Side-chain swaps in a minibinder against a Flavobacterium YD repeat protein

The target is a YD repeat-containing protein from Flavobacterium, possibly a single domain of it.

Target sequence: MKKILLLAAGLAMFMTSCSSDDSSKSASTPVLLTKLIETFEDNSTLTTEYEYSGTKLIRMTDDEGRFEFTYTNDLITQVKYYESNTLLQTETYQYDASGRVTTYIIVDNIDTDWGNRETYTYNSNGTVLINYYYGDAVSQTNFDKTATVTFLNGEVNEFSFSDGQTITYTYDNMNNPFKNVTGFDKINICNQEGSGVFHNVTQEVYTDISENISTTYTYNSNDYPATSVETSFEVTNAQYFYNQ

Starting binder: MLTIYGDERKLRLKLINYDNGKTLLVKLKRSSLFSPLSEDNIEEVNDDIAVAVKRSPNGDILLIVMNADDLDNYVEVEIKRSFGRLGRREVELS

The two are predicted to dock like this:
């Protein structure tokens, strides 16, 4: 499932690495994550590189392939995943007049019998209702489930699914490596990727998983993650590299 | 009996074989999640077990856990996608 790697763009974007910190950076140069190296228990690695136009992430490349981002008026409208120049997956995002996501669609470009759609309803009490649908690459009208999303200080607090599952997040007070990336705060609830955009997740609590997921961080002088250790079924170490 | 954990965001599975006490870590190919099941997508995890990965229609993960000596002897395990995290699953091969 490439959803995770588009939001492993999301995951790698949310769970983040270190950079060089020198005094030559200007006040007009925001901190941007440029590389992440993940090391697993067997000492194998996954390296991800991030390319920007200004603060817009335009390409993310890892050991297996690349993701290409398309923007309309500072909003992400499309992400395409390629391996060896073969298009494997396309995501699209639609927004209301206020710049809030209303529709997310992900389709398989090889197996065109597969596609998923999410719709978002913004409630007056500050929660978001998500409807999940599946189908093929053209039409996704088969209802799957719903979720209600709650927020705390602009970050996702909890997803509560119609099947009784919940996912709750705890954060630090430091800078998320994707904090300055244009448009990322508008799509963080899409594709069941509820990670934070302003701060860093330190704990994920799932009702249906036997273990909580915990992450500890070290930080650079700009208060961005330099390293992390995620403890789950497999311990994962990460190194974070920045433009500054 | 095998107990299976996974994280599709990291493209990794952990299989614990209680019959011999071994723990195996398996790296998945990202392309395996998009294509129909084929023999090219099969990963061997120990002397007796092979694994293939596929998506269900709603985006959940389908694991095909096979006897490595007899690939037609298999079970399908549907694992609900919890933000790319896979919980414990227990399977038996015949």
């Amino acid at each position: 499932m490439k959803k995770i790697l588009l939001l492993a763009a999301g995951l790698a974007m949310f769970m983040t690495s270190c950079s060089s910190d020198d005094s030559s950076k200007s006040a007009s140069t925001p901190v941007l994550l440029t590389k992440l190296i993940e090391t697993f228990e067997d000492n194998s690695t996954l390296t991800t590189e991030y390319e920007y136009s200004g603060t817009k992430l335009i390409r993310m490349t890892d050991d297996e392939g690349r993701f290409e981002f398309t923007y309309t008026n500072d909003l992400i409208t499309q992400v395409k995943y390629y391996e060896s120049n073969t298009l494997l997956q396309t995501e699209t995002y639609q927004y209301d007049a206020s710049g809030r996501v209303t529709t997310y669609i992900i389709v398989d470009n090889i197996d065109t019998d597969w596609g998923n759609r999410e719709t978002y309803t913004y409630n007056s009490n500050g929660t978001v209702l998500i409807n999940y649908y599946y189908g093929d690459a053209v039409s996704q009208t088969n209802f799957d489930k719903t979720a209600t999303v709650t927020f705390l200080n602009g970050e996702v607090n909890e997803f509560s699914f119609s099947d009784g599952q919940t996912i709750t997040y705890t954060y630090d007070n430091m800078n998320n490596p994707f904090k300055n990336v244009t448009g990322f705060d508008k799509i963080n609830i899409c594709n069941q990727e509820g990670s934070g955009v302003f701060h860093n997740v330190t704990q994920e609590v799932y009702t249906d998983i036997s273990e909580n997921i915990s992450t500890t961080y070290t930080y650079n002088s700009n208060d961005y993650p330099a390293t992390s250790v995620e403890t789950s079924f497999e311990v994962t170490n990460a190194q974070y590299f920045y433009n500054q | 009996m095998l107990t299976i954990y996974g994280d599709e965001r990291k493209l990794r599975l952990k299989l614990i074989n209680y019959d011999n006490g071994k723990t195996l870590l398996v790296k998945l190919k990202r392309s395996s999640l998009f294509s129909p099941l084929s023999e090219d997508n099969i990963e061997e995890v120990n002397d007796d077990i092979a694994v293939a990965v596929k998506r269900s229609p709603n985006g959940d993960i389908l694991l095909i856990v096979m006897n490595a000596d007899d690939l037609d002897n298999y079970v399908e395990v549907e694992i609900k996608r919890s933000f790319g995290r896979l919980g414990r699953r227990e399977v038996e091969l015949s």

All the structures here are computational predictions, and each outcome comes from scoring the modelled interface, with nothing measured.

1. The starting binder is the parent, the design each swap is made in and compared with. The first step puts glycine in place of Lys10, a loop residue that forms a salt bridge with target Glu230, hydrogen-bonds to Thr236 and rests on Phe40. Predicted binding is essentially unchanged, so the parent stays. Glycine holds no lasting contact, but the binder shifts and its Arg9 pairs with target Glu230, which may offset the loss.

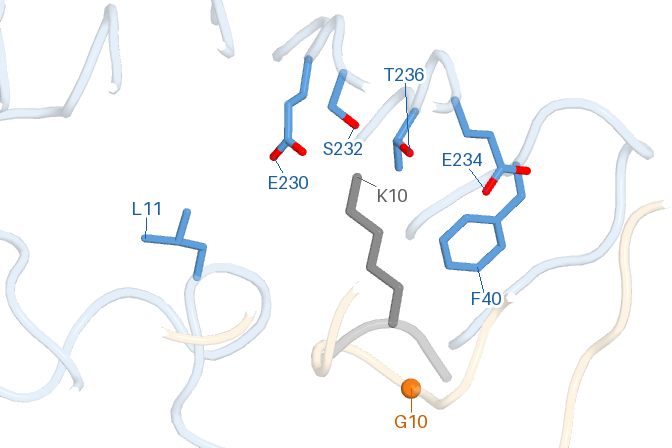
Glycine (orange) in place of binder Lys10 (gray), with target residues in blue, including Phe40, Glu230 and Thr236. Only one of the repeated predictions is pictured each time, with dashes for its possible hydrogen bonds; the text follows the consensus of the predictions, so the two can differ.

2. Isoleucine goes in place of Arg30, a binder helix residue that pairs with target Asp62 and Glu64 and hydrogen-bonds to Tyr81. The variant scores about level with the parent and is set aside. Isoleucine lies against target Lys2, Glu64 and Tyr81, so nonpolar packing may make up for the missing salt bridges.

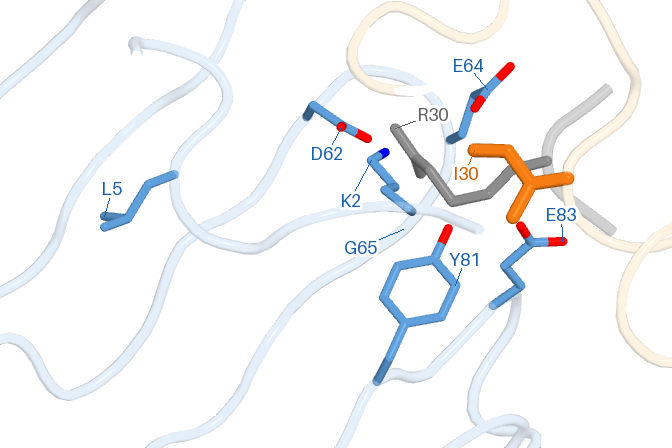
Isoleucine in place of Arg30, with target Asp62, Glu64 and Tyr81.

3. This step tries isoleucine in place of Asp7, on the binder's first strand. The aspartate touches target Phe233 and sits near the like charge of Glu230. The variant is predicted to bind far worse, and it cannot be placed reliably on the target. Removing a repulsion looks attractive on paper, but the aspartate may have a structural role that its contacts do not reveal.

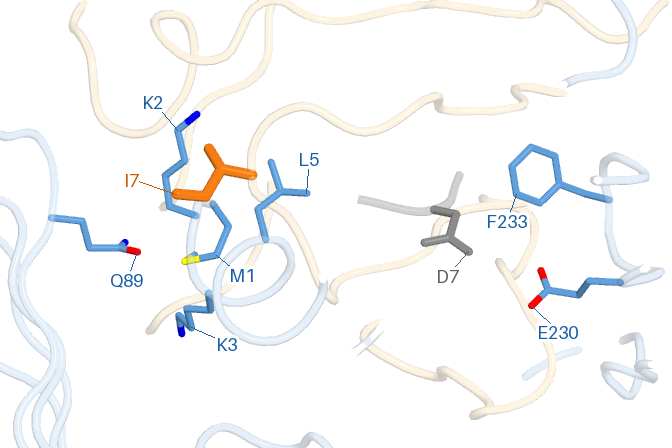
Isoleucine in place of Asp7, overlaid on the parent's pose, with target Glu230 and Phe233.

4. On the binder's second strand, valine goes in place of Leu11, which only grazes target Leu5 and Glu64. Predicted binding holds steady, and the parent is kept. Valine meets target Leu6, while binder Lys10 trades target Glu230 for Glu38. A smaller hydrophobic residue seems adequate at this marginal contact.

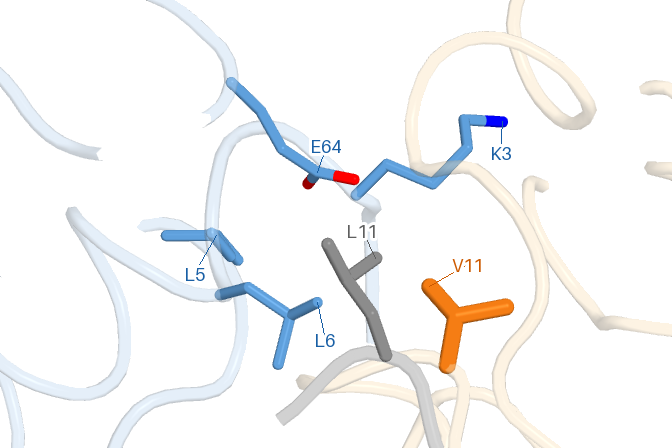
Valine in place of binder Leu11, with target Leu5, Leu6 and Glu64.

5. Next comes arginine in place of Leu33, a binder helix residue that leans on target Met1. This swap underperforms in silico. Arginine lies against target Ile110 instead, while binder Arg30 loses its hydrogen bond to target Tyr81 and binder Phe34 leaves target Gln89. The long, charged side chain probably unsettles its neighbours on the helix.

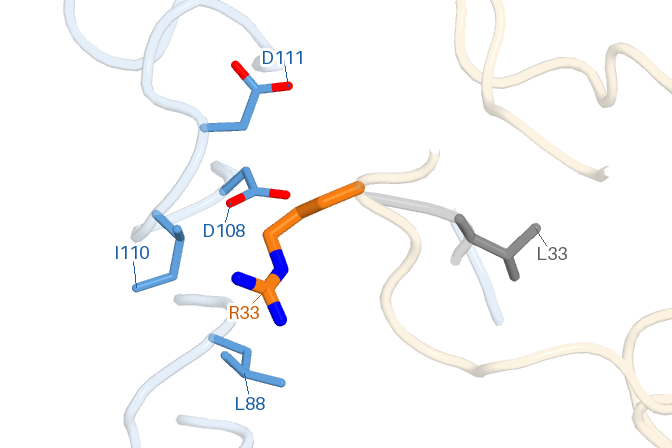
Arginine in place of Leu33, with the parent overlaid on the new pose, near target Asp108 and Ile110.

6. Leucine in place of Gly59 adds a side chain to the binder's sixth strand, where glycine just brushes target Met1, Lys3, Trp114 and Asn116. The result is about a tie by the score, so glycine stays. Leucine reaches target Asn116 and Asp144, but losses elsewhere, including the hydrogen bond from binder Ser82 to target Gln165, may cancel the gain.

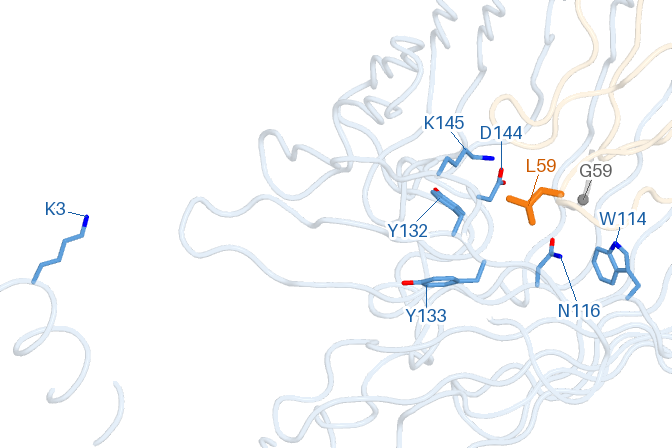
Leucine in place of Gly59, with target Trp114, Asn116 and Asp144.

7. The same lightly engaged position now takes glutamate in place of Gly59. It is predicted to bind about as well as the parent and is not carried forward. Glutamate finds no stable partner on the target. With both a greasy and a charged residue tolerated, the site appears to have spare room.

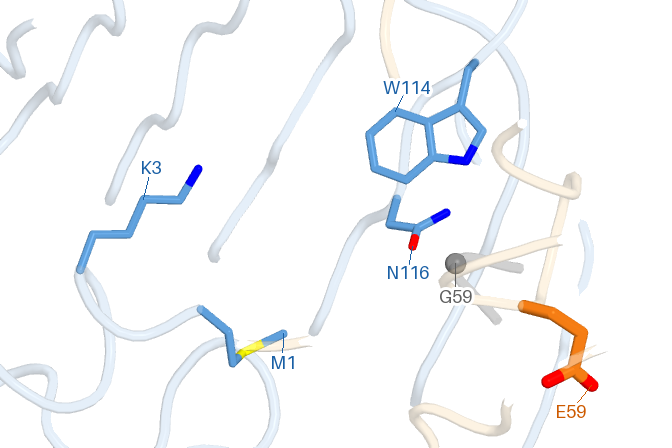
Glutamate in place of Gly59, with target Lys3, Trp114 and Asn116.

8. Tryptophan goes in place of Phe34, whose ring extends from the binder helix to target Lys2, Tyr81, Leu88, Gln89 and Asp108. Predicted binding hardly moves, and phenylalanine remains. The larger ring keeps target Leu88, Gln89 and Asp108 but gives up the other two, suggesting that either aromatic covers enough of this patch.

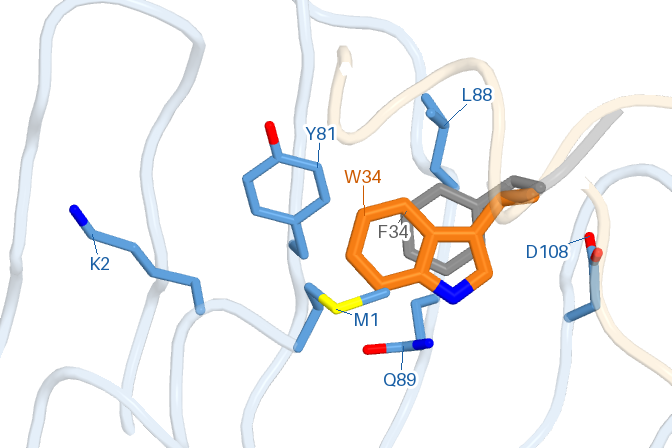
Tryptophan in place of Phe34, with target Tyr81, Leu88, Gln89 and Asp108.

9. In a binder loop, glutamine goes in place of Pro57, which sits against target Tyr134. The two designs perform alike in silico, and the parent stands. Glutamine keeps that contact and hydrogen-bonds to the backbone of target Asp113, while its own backbone bonds to target Trp114 and Asn116. These bonds may only repay the cost of displacing water and loosening the loop.

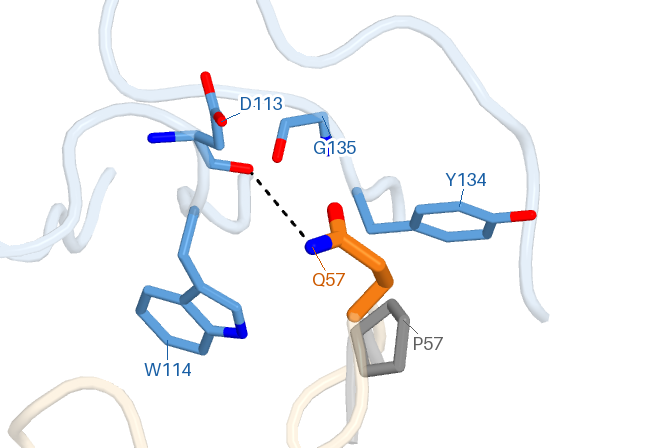
Glutamine in place of Pro57, with target Asp113, Trp114 and Tyr134.

10. This swap puts tyrosine in place of Arg9, a binder loop residue that touches target Leu11 and forms salt bridges with Glu193 and Glu204. Predicted binding is sharply reduced, and no dependable bound arrangement emerges. The rigid ring may fit poorly here, though this step alone cannot separate shape from loss of charge.

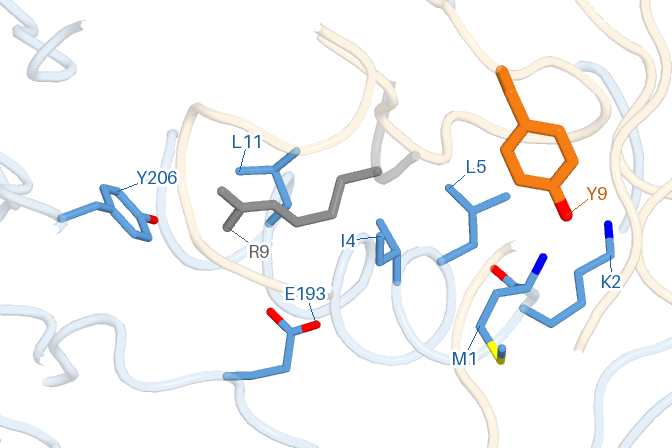
Tyrosine in place of Arg9, overlaid on the parent's pose, with target Leu11, Glu193 and Tyr206.

11. Tyrosine in place of binder Leu11 enlarges the strand residue that skims target Leu5 and Glu64. The variant is comparable by the score and is not adopted. The ring contacts target Met1, Lys3 and Leu7, while binder Arg55 loses target Met1. As with valine, rearranging contacts with the target's N-terminal stretch seems to matter little.

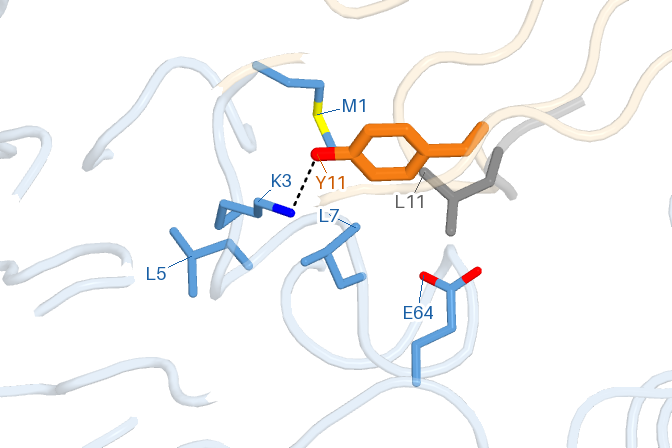
Tyrosine in place of binder Leu11, with target Met1, Lys3 and Leu7.

12. Further along that binder strand, asparagine goes in place of Leu13, which makes only glancing contact with target Phe233. This is a much poorer predicted binder, with an uncertain position on the target. So faint a contact does not explain the drop. Leucine may support the binder's own fold, a job that asparagine, polar and less suited to strands, would do badly.

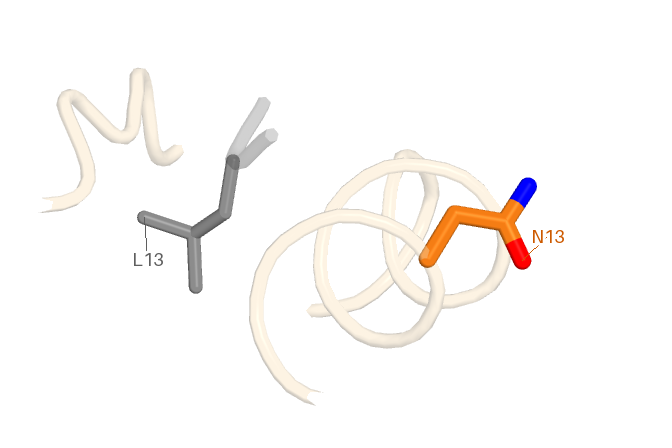
Asparagine in place of Leu13, with no target residue near enough to draw.

13. Valine goes in place of Asp7, the binder residue beside target Phe233 and Glu230. The variant underperforms heavily in silico and yields no trustworthy complex. Valine is smaller than isoleucine, so the trouble seems to go beyond bulk alone.

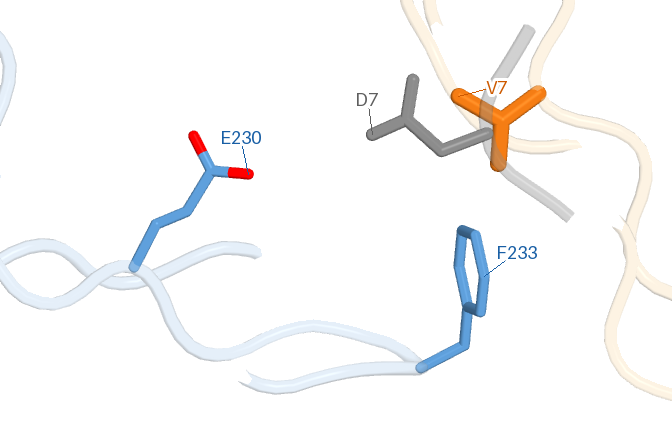
Valine in place of Asp7, with target Glu230 and Phe233.

14. Leucine in place of Asp7 brings a side chain that branches farther from the backbone to the same spot by target Phe233 and Glu230. It is far inferior by the score, and its placement is again unresolved. Three hydrophobic shapes now share this result, which suggests that aspartate's charge or polarity matters.

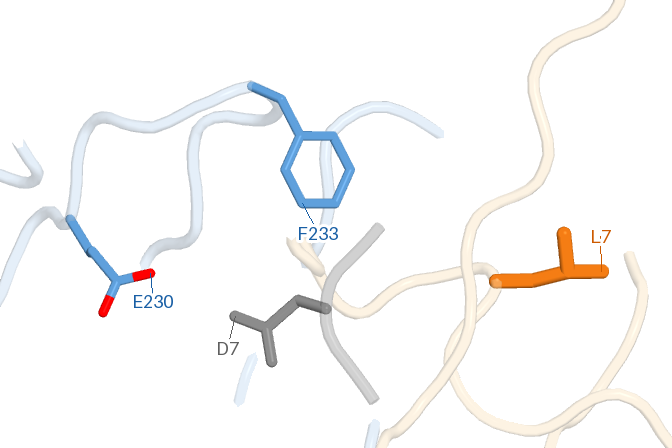
Leucine in place of Asp7, overlaid on the parent's pose, with target Glu230 and Phe233.

15. Alanine in place of Arg9 trims the binder side chain that reaches target Leu11, Glu193 and Glu204. The variant outperforms the parent in silico and becomes the new parent. Alanine has no persistent contact in this model, but binder Gly84 and Arg85 gain backbone hydrogen bonds to target Lys3 and Tyr206, respectively, and binder Leu86 meets target Ile209. The salt bridges thus look dispensable. A small residue may let the nearby surfaces settle together where tyrosine would obstruct them.

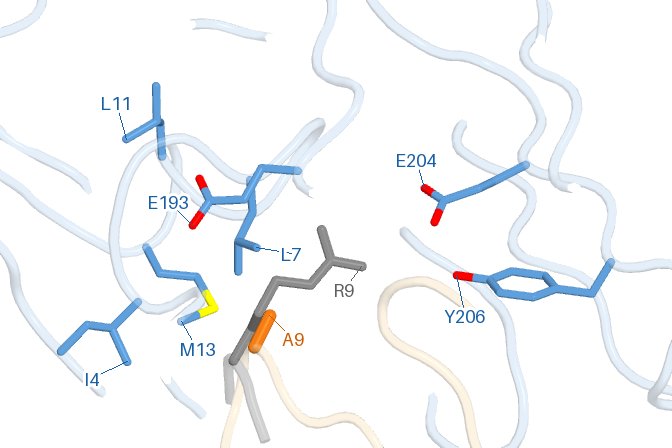
Alanine in place of Arg9, with target Leu11, Glu193 and Glu204.

16. With Ala9 carried forward, phenylalanine goes in place of Arg88, which rests on target Ile209 from the binder's eighth strand. Predicted binding is greatly reduced, so arginine stays. The ring finds no steady partner and the binder shifts, breaking contacts that include the hydrogen bond from its Lys10 to target Thr236. Arginine's flexible, polar side chain may help maintain the binding orientation.

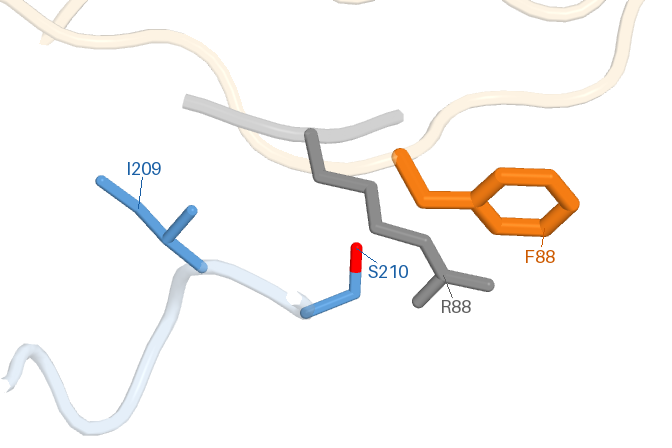
Phenylalanine in place of Arg88, with target Ile209 and Ser210.

17. On the same parent, leucine goes in place of Ser56, a fifth-strand residue whose backbone hydrogen-bonds to target Trp114. The variant is predicted to bind better, and the swap is kept. The backbone bond persists, binder Arg55 gains a hydrogen bond to target Gln89, and binder Ser82 meets target Phe161, although the two backbone bonds gained in step 15 disappear. Leucine adds no target contact itself, so its effect is probably indirect, perhaps through steadying the strand.

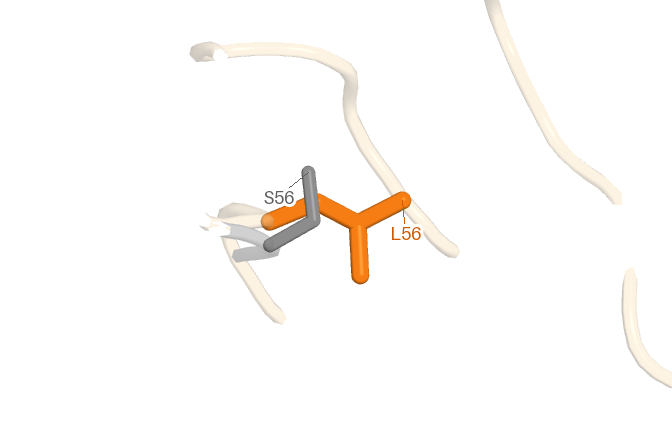
Leucine in place of Ser56, with no target residue near enough to draw.

The best design of the series carries alanine in place of Arg9 and leucine in place of Ser56, and it is predicted to bind far better than the start.

Final binder: MLTIYGDEAKLRLKLINYDNGKTLLVKLKRSSLFSPLSEDNIEEVNDDIAVAVKRLPNGDILLIVMNADDLDNYVEVEIKRSFGRLGRREVELS

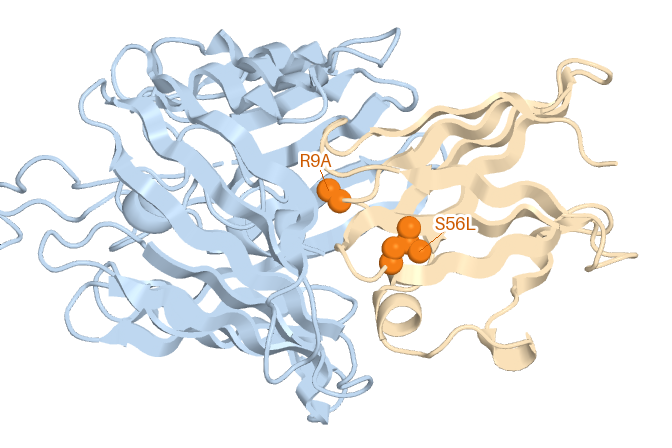
The final complex, with the target pale blue, the binder pale orange, and binder Ala9 and Leu56 as orange spheres.

Against this target, the predictions favor positive side chains facing its acidic patches. In the confidently modelled final complex, binder Lys10 and Arg85 pair with target Glu230, binder Arg12 with target Asp42 and Glu234, and binder Lys14 with target Glu41. Binder Arg30 pairs with target Asp62 and Glu64, and binder Arg55 with target Asp108. Not every pair is essential, since Lys10 or Arg30 can be replaced singly with little predicted change.

Aromatic and aliphatic residues supply the packing. Binder Tyr5 and Leu86 meet target Phe233, binder Leu33 meets target Met1, and an aromatic ring at binder position 34 covers target Leu88 and Gln89.

Elsewhere on the binder, the predictions favor a small residue at 9, leucine at 13 and 56, aspartate at 7 and arginine at 88, while positions 11, 57 and 59 tolerate the swaps tried. They disfavor aliphatic residues at 7, tyrosine at 9, asparagine at 13, arginine at 33 and phenylalanine at 88.